The binder covers a surface of strands, loops and a short helical stretch on a CENP-V/GFA domain-containing protein from Pseudomonadota, with acidic, nonpolar and basic patches. All structures and binding effects described here are model predictions, and none is an experimental measurement.

Target sequence: MNMYTGSCLCGGVAFEIDGELEPIQVCHCQQCRKAQGTALVTNIPVETTQLRWVRGEDLLKGYESTPGKQRVFCRECGSPVLSRLESLPGVVRIRAGLLNEALVTRPAFHFYVDSACNWWSIDDDLPQYPAGRS

Starting minibinder, 76 residues: LSKEEMQQLMRALQEIARQLMEQLRRSKAAAASSGSSSAQQERIRRQKRRIEALRKIMRKLRREYYEQYGDDDDHQ

Structure prediction before any mutation:
């Protein structure tokens, strides 16, 4: 069975993901850019039954950036870890950059590209959605 | 299904998933403390298969939700 591991910057939060990973989603929205201080964010949807906290679940803190949406990070080092929506129970979006192993999965699409910054450009041929994928 | 009905179904499936994961945890603990038998190993394997099947159902439902109601992750 496939098993992936990940952690925050300080190592205080650590997790395992059991099973195959869905393709990576690339978000260019302004909230993502502000929350992480980057041009974009790479997310992997993970069913909650795949996710196990190995260490430091009590170090996780949530920020409700929009009603029903929590952005979760390590309160000790600040590393963003995941986001989740009340409207989509049973799944979280894990920050792909936290994973330790080489990944088989790859990016599948960009969304919220109408909100993309003007100093970094997409140079692949993946689908681009102006806002949410629908 | 309406948007609200699909969300209610997702919540119900998540609760079932939580219960199956707890059952699996208990089965693994029992096998570890008493020495693993072939019957216990098969029970654990069957429980894992049920969880995997449920994950597939939840992924399909989530995909259908996005197709019908959109992905409102960042601007709502």
């Amino acid at each position: 069975m496939n098993m992936y591991t990940g952690s925050c910057l300080c190592g205080g939060v650590a997790f395992e993901i059991d099973g195959e990973l869905e393709p990576i989603q690339v978000c260019h929205c302004q909230q993502c850019r502000k929350a992480q201080g980057t041009a974009l964010v790479t997310n992997i949807p993970v069913e909650t039954t795949q996710l196990r906290w190995v260490r430091g679940e009590d170090l996780l803190k949530g920020y409700e950036s929009t009603p029903g949406k929590q952005r979760v990070f390590c309160r000790e080092c600040g590393s963003p870890v995941l986001s989740r929506l009340e409207s989509l129970p049973g799944v979280v979006r894990i920050r792909a950059g936290l994973l330790n192993e080489a990944l088989v999965t790859r990016p599948a699409f960009h969304f919220y590209v109408d909100s993309a910054c003007n100093w970094w450009s997409i140079d692949d041929d993946l689908p681009q959605y102006p806002a949410g994928r629908s | 299904l309406s948007k609200e009905e699909m969300q209610q179904l997702m919540r119900a499936l998540q609760e079932i998933a939580r219960q199956l994961m707890e059952q699996l945890r208990r089965s693994k603990a029992a096998a570890a403390s008493s020495g693993s038998s072939s019957a216990q190993q098969e029970r654990i394997r069957r429980q894992k298969r049920r969880i995997e099947a449920l994950r597939k159902i939840m992924r399909k439902l989530r995909r259908e939700y996005y197709e019908q109601y959109g992905d409102d992750d960042d601007h709502q």

At the start, the binder's first helix lies along the target loop from S87 to G90. Its second helix faces the target's acidic D18, E22 and E47, and its acidic tail reaches the target's K69, R71 and R93. Each design is built on and compared with the best one so far, called the reference. Edited positions are always the binder's.

## Design 1: positions 21 and 74

Introducing M to K at position 21 and D to R at position 74 is predicted to lower binding. In the first helix, M21 rests against target T49, whereas K21 forms a salt bridge with target D18. In the tail, D74 pairs with the target's K69 and R71 and lies against C27, C29 and Y112, while R74 finds no lasting partner. A positive charge plausibly suits that basic patch poorly, although either edit could be responsible. Neither is kept.

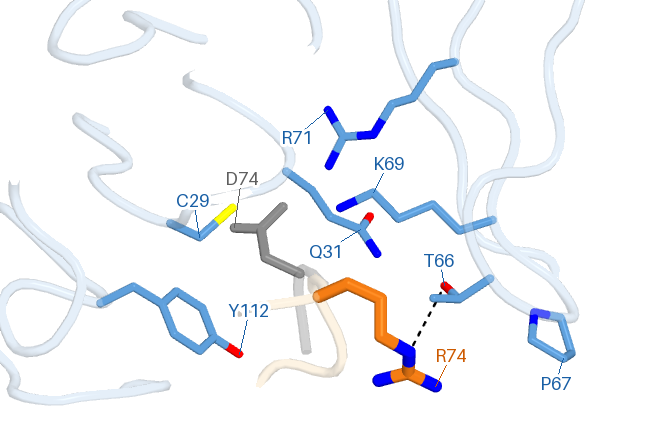
D to R at position 74 near target C29, K69, R71 and Y112, with the old side chain gray, the new one orange and target residues blue. In every panel, a dashed line is a polar contact in that particular model; a bond that most other predictions lack is treated as absent in the text.

## Design 2: positions 51 and 55

With I to M at position 51 and R to D at position 55, predicted affinity is far lower than that of the reference. Both sit in the second helix, where I51 only grazes target T49. R55 forms a salt bridge with target D18, hydrogen bonds to T49 and lies against E47 and Q50. The variant cannot be placed reliably on the target. A short acid facing D18 and E47 is the likelier cause, though it is not tested alone. Both edits are dropped.

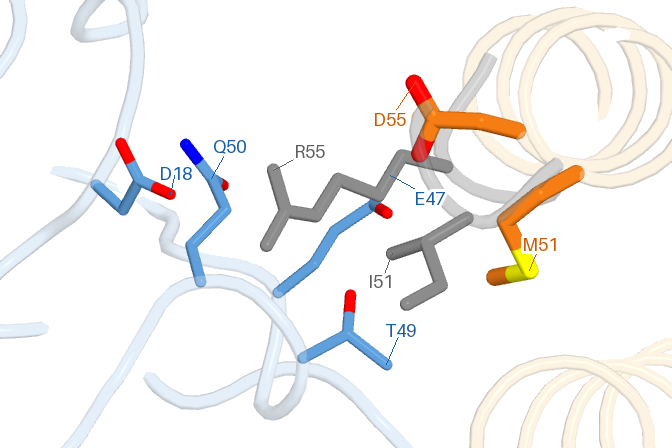
R to D at position 55 and I to M at position 51, with target D18, E47, T49 and Q50.

## Design 3: position 72

With D to N at position 72, the binder's modelled hold on the target is about unchanged. This tail residue brushes target L85 and Y112 before the edit and only Y112 afterwards. The neighbouring binder residue D73 loses its salt bridge to target K69 at no evident cost. The charge at position 72 appears dispensable, and the reference stands.

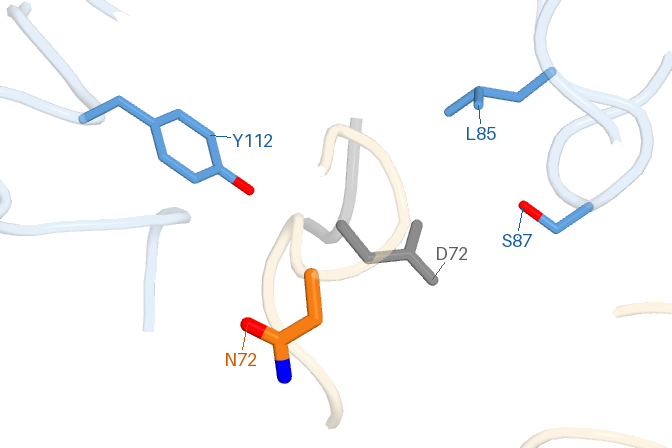
D to N at position 72, with target L85, S87 and Y112.

## Design 4: position 55

In the variant with R to E at position 55, the computed hold is far weaker. No dependable bound structure emerges to replace the contacts of R55 with target D18, E47, T49 and Q50. Glutamate cannot donate hydrogen bonds as arginine does, and it would probably be repelled by D18 and E47. This single edit shows how sensitive the position is, and it is discarded.

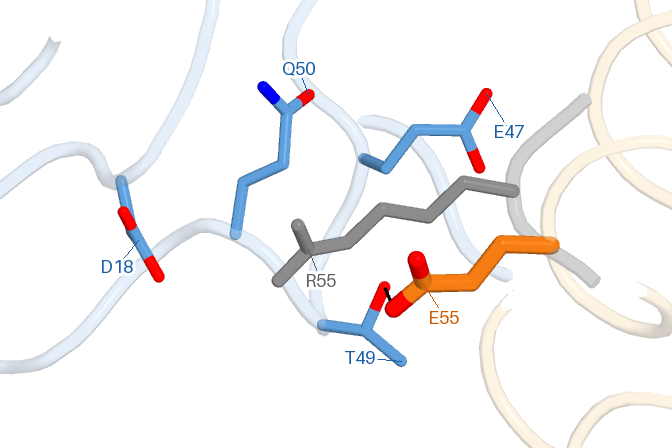
R to E at position 55, with target D18, E47, T49 and Q50.

## Design 5: position 74

The binder is changed by G in place of D at position 74, with no net effect on predicted binding. The salt bridges of D74 to target K69 and R71 disappear, and G74 only skims target K69 and L85. Those pairings evidently add little, perhaps because the tail is flexible and exposed to water. The loss in design 1 is therefore unlikely to come from removing the aspartate alone. The reference is retained.

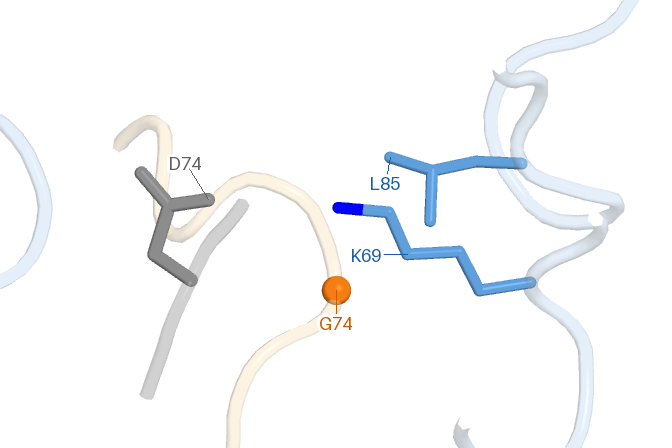
D to G at position 74 near target K69 and L85, with the old binder overlaid on the new pose.

## Design 6: positions 11 and 14

Introducing R to L at position 11 and Q to E at position 14 is expected to leave binding essentially intact. In the first helix, L11 rests on target P89 just as R11 does, suggesting that this contact needs no charge. E14 keeps the contact of Q14 with target G90 and adds a hydrogen bond to target T48. The pair brings no overall gain and is not adopted.

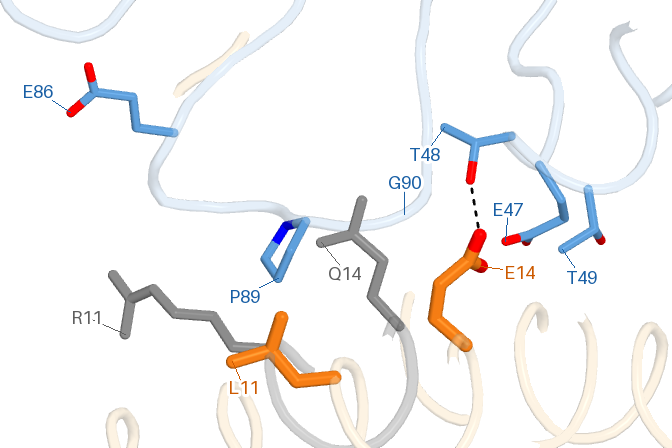
Q to E at position 14 and R to L at position 11, with target T48, P89 and G90.

## Design 7: position 59

For R to H at position 59, modelled affinity is lower than that of the reference. R59 extends from the second helix to lie against target E22, while the shorter, mostly neutral histidine hardly reaches target E22 or E47. Binder R55 and R62 also lose their salt bridges to target D18 and E22, respectively. New contacts from binder I51 to target T49 and from R62 to the backbone of target P89 do not compensate. A long, positive side chain seems better matched to this acidic patch, and R59 stays.

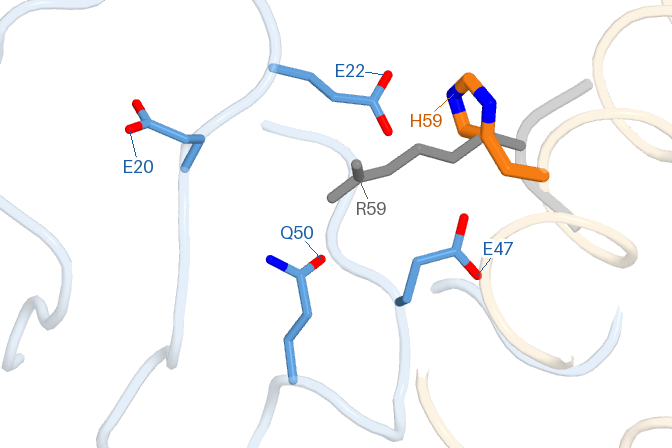
R to H at position 59, with target E20, E22, E47 and Q50.

## Design 8: position 70

With G to W at position 70, the predicted hold is much the same. G70, at the start of the tail, has only glancing contact with target R133 and S134, whereas the large tryptophan ring settles against target F111, G132 and R133. Meanwhile, binder D71 loses its salt bridge to target R93, and D73 loses those to K69 and R93. The added packing and lost charge pairing may cancel. The edit is not carried forward.

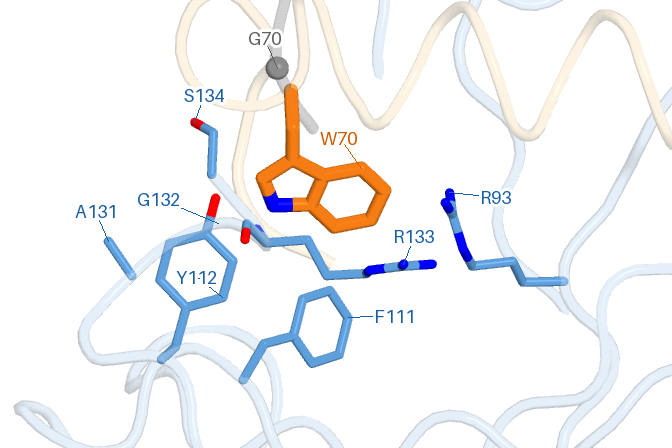
G to W at position 70, with target R93, F111, G132, R133 and S134.

## Design 9: positions 52 and 62

In the variant with E to D at position 52 and R to N at position 62, the modelled hold is weaker, and its placement on the target is uncertain. In the reference, E52 is only marginally in contact with target M1, but R62 bridges target E22 and E47 and lies against V91. Asparagine has neither the charge nor the reach for that role, which makes it the more probable cause, though the edits are not separated. Neither is kept.

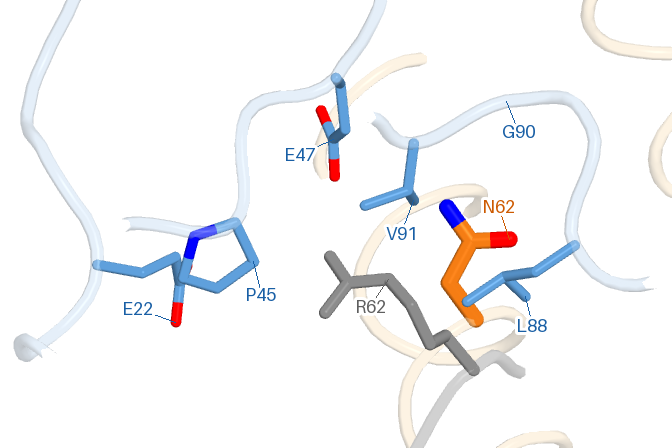
R to N at position 62, with target E22, E47, L88 and V91.

## Design 10: position 55

The binder is changed by R to Y at position 55, and a large impairment of predicted binding follows. Tyrosine gives up the charge that pairs with target D18, and its ring and hydroxyl apparently fail to replace the contacts of arginine around target T49. The variant has no reliable bound structure, so the precise cause is unclear. The reference stands.

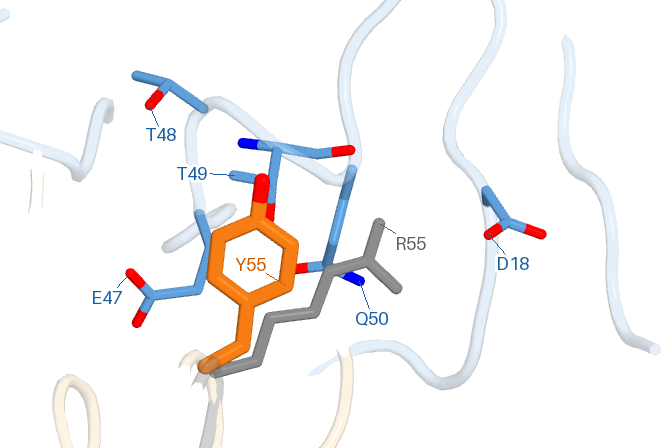
R to Y at position 55 near target D18, E47, T49 and Q50, with the variant overlaid on the earlier design's pose.

## Design 11: positions 7 and 72

Introducing Q to K at position 7 and D to V at position 72 is predicted to leave binding about as it is. K7, in the first helix, touches target S87 as Q7 does, and V72 gives up the faint contacts of D72. Elsewhere, binder A17 replaces M21 against target T49, and the tail exchanges salt bridges from D71 and D73 for a backbone hydrogen bond from Q76 to target S83. Both edited positions appear tolerant, and the reference is unchanged.

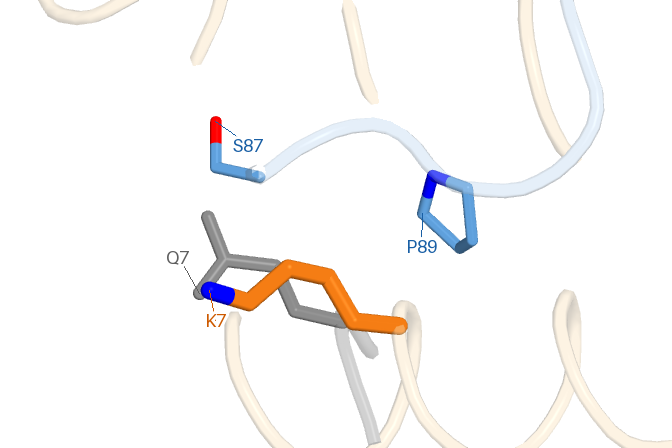
Q to K at position 7, with target S87 and P89.

## Design 12: position 55

With R to W at position 55, predicted affinity is far higher than that of the reference. Tryptophan forgoes the salt bridge with target D18 but lies against D18, E47, T49 and Q50, keeps a hydrogen bond to T49 and also reaches target M1. Binder K48 and E52 now rest on M1 too, and A17 meets T49.

A positive charge is thus not required here, and the result with tyrosine shows that an aromatic ring is not sufficient. The broad indole probably fills the site more completely, with its NH well placed to donate a hydrogen bond. This design becomes the reference.

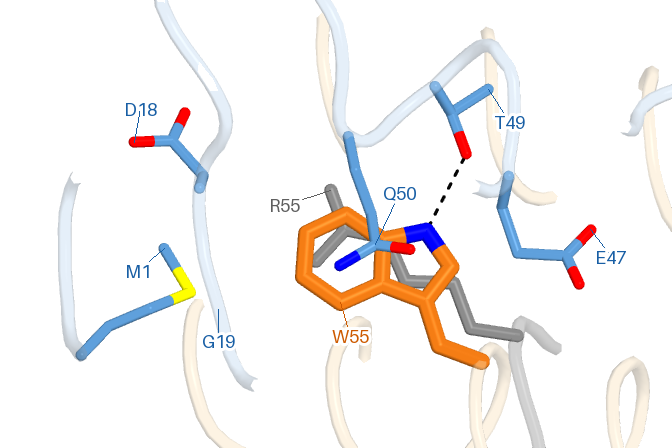
R to W at position 55, with target M1, D18, E47, T49 and Q50.

## Design 13: position 72

With D to N at position 72, now alongside W55, the computed hold is about unchanged. The slight contact of D72 with target Y112 fades, and binder D71 loses a salt bridge to target R133. As in design 3, the tail's charge pairings shift with little consequence. This design does not replace the reference.

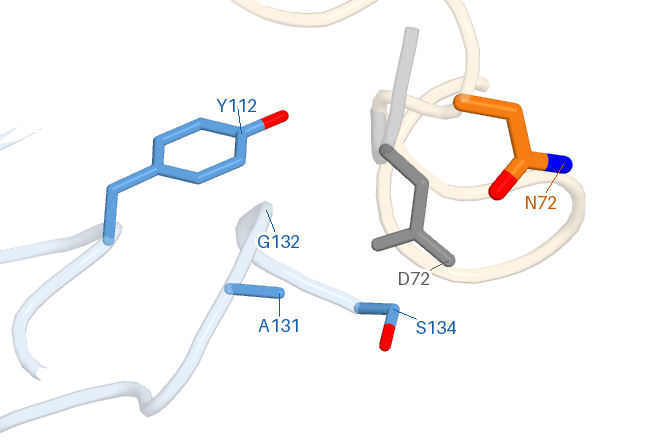
D to N at position 72, with target Y112, A131, G132 and S134.

## Design 14: positions 55 and 59

In the variant with W to Q at position 55 and R to H at position 59, the predicted hold is far weaker, and no credible bound arrangement is found. Glutamine can donate a hydrogen bond but lacks the broad face that W55 presents to the target around M1 and T49. Histidine at position 59, beside target E22, is already unfavorable in design 7. Both edits may contribute, and both are dropped.

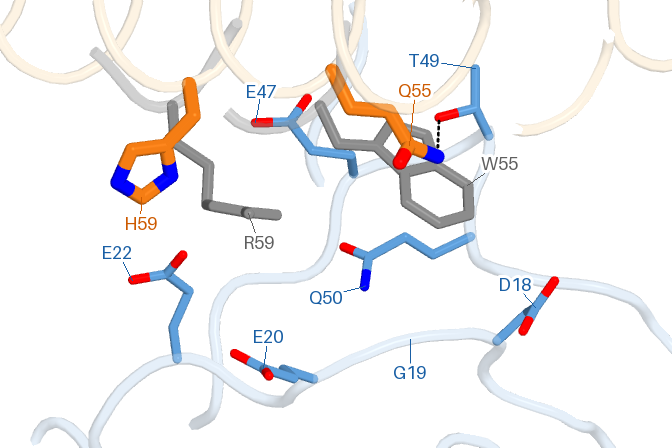
W to Q at position 55 and R to H at position 59, with target D18, E22, E47, T49 and Q50.

## Design 15: positions 48 and 72

The binder is changed by K to E at position 48 and D to N at position 72, and predicted binding is enhanced. E48, in the second helix, rests on target M1 as K48 does, while N72 has no persistent contact. Binder Q76 gains contact with target Y112, and D71 again loses its salt bridge to target R133.

Because N72 alone is neutral on the same reference, E48 probably supplies the gain, by itself or in combination. The contacts do not show why, although an acid might suit the target's positively charged amino terminus. Both edits enter the reference.

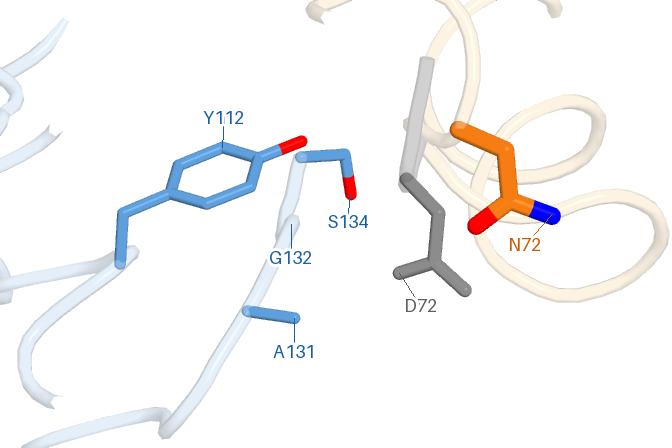
D to N at position 72, with target Y112, A131, G132 and S134.

## Design 16: positions 14 and 58

Introducing Q to D at position 14 and M to Q at position 58 is predicted to raise binding. D14 keeps the hydrogen bond to target T48 and the contact with G90 that Q14 makes in the current reference, but loses a hydrogen bond to the G90 backbone. Q58, in the second helix, lies against target E47 as M58 does, and its amide may be a better neighbour for that acid.

Binder Q7 and M21 gain contacts with target S87 and T49, and D71 bonds to the backbone of target R133, while Q76 leaves Y112. The helices may seat better, but neither edit can be credited alone. Both are carried forward.

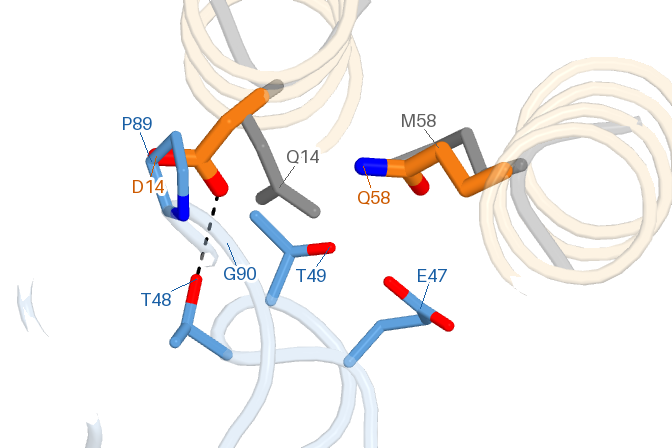
Q to D at position 14 and M to Q at position 58, with target E47, T48, T49 and G90.

## Design 17: positions 63 and 65

With R to A at position 63 and Y to F at position 65, computed affinity is about the same as that of the reference. Neither R63 nor A63 engages the target consistently. F65 covers target L88 as Y65 does, suggesting that this nonpolar contact does not need the hydroxyl. Binder G70 gains a backbone hydrogen bond to target S134, and Q7 slips off target S87. The reference is retained.

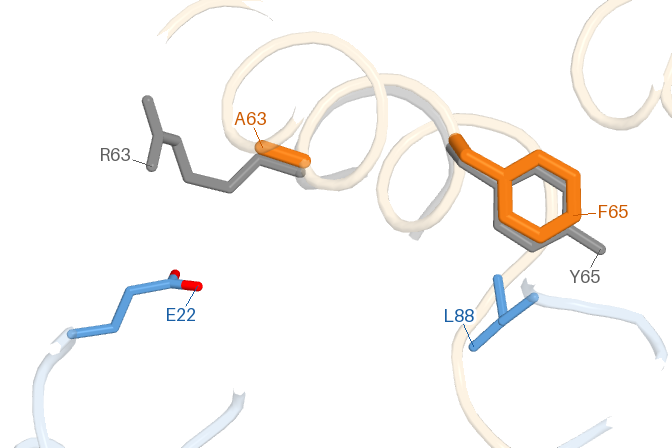
Y to F at position 65 and R to A at position 63, with target E22 and L88.

## Design 18: positions 10 and 75

With M to E at position 10 and H to N at position 75, the modelled hold loosens. M10 covers the target's nonpolar L88 and P89, whereas E10 keeps only L88 and brings a negative charge close to target E47. Binder Q7 and D14 also lose contact with target S87 and G90, respectively. In the tail, H75 lies against target C29 and Y112, but N75 only brushes R93, F111 and Y112. Charge repulsion and poorer packing could each contribute, and neither edit is kept.

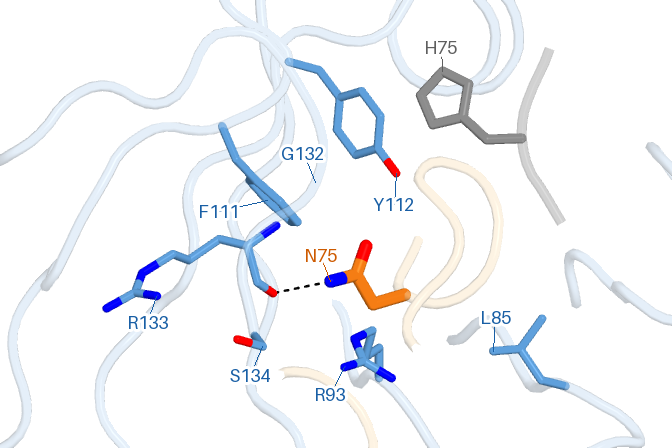
H to N at position 75 near target R93, F111 and Y112, with the old binder overlaid on the new pose.

## The final design and the target's preferences

Design 16 is the best overall. It carries D14, E48, W55, Q58 and N72, has a confidently modelled interface and is predicted to bind far better than the starting design.

Final sequence: LSKEEMQQLMRALDEIARQLMEQLRRSKAAAASSGSSSAQQERIRRQERRIEALWKIQRKLRREYYEQYGDNDDHQ

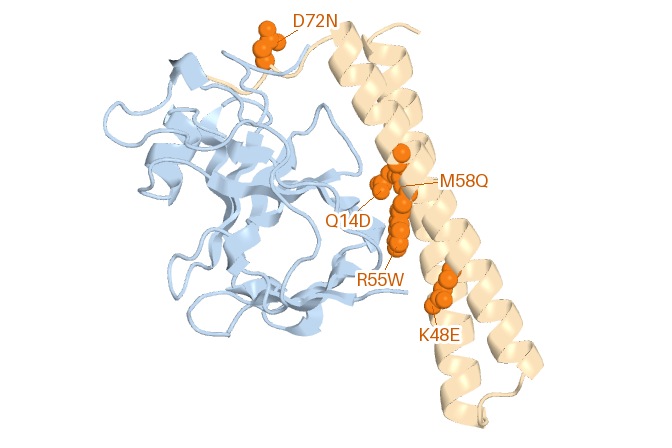
The whole final complex, with the target pale blue, the binder pale orange and side chains that differ from the start as orange spheres.

The predictions favor an interface centred on the second helix. Position 55 needs a large side chain that can spread over target D18, E47 and Q50 and hydrogen bond to T49. Tryptophan, which also reaches M1, serves best, and arginine is workable. Glutamate and tyrosine fare badly, as do the paired edits containing aspartate or glutamine. Arginines at positions 59 and 62 suit the target's acidic E22 and E47, and shorter, neutral replacements are best avoided. Glutamate at position 48 is favored beside target M1, and D14 and Q58 are favored as a pair near target T48 and E47.

Against target L88 and P89, the predictions support nonpolar contact from binder M10 and an aromatic ring at position 65, and they suggest keeping acids away from position 10. Positions 7, 11 and 63 tolerate the changes tried. Individual salt bridges in the tail appear expendable, although a positive charge at position 74 and the loss of H75 both warrant caution.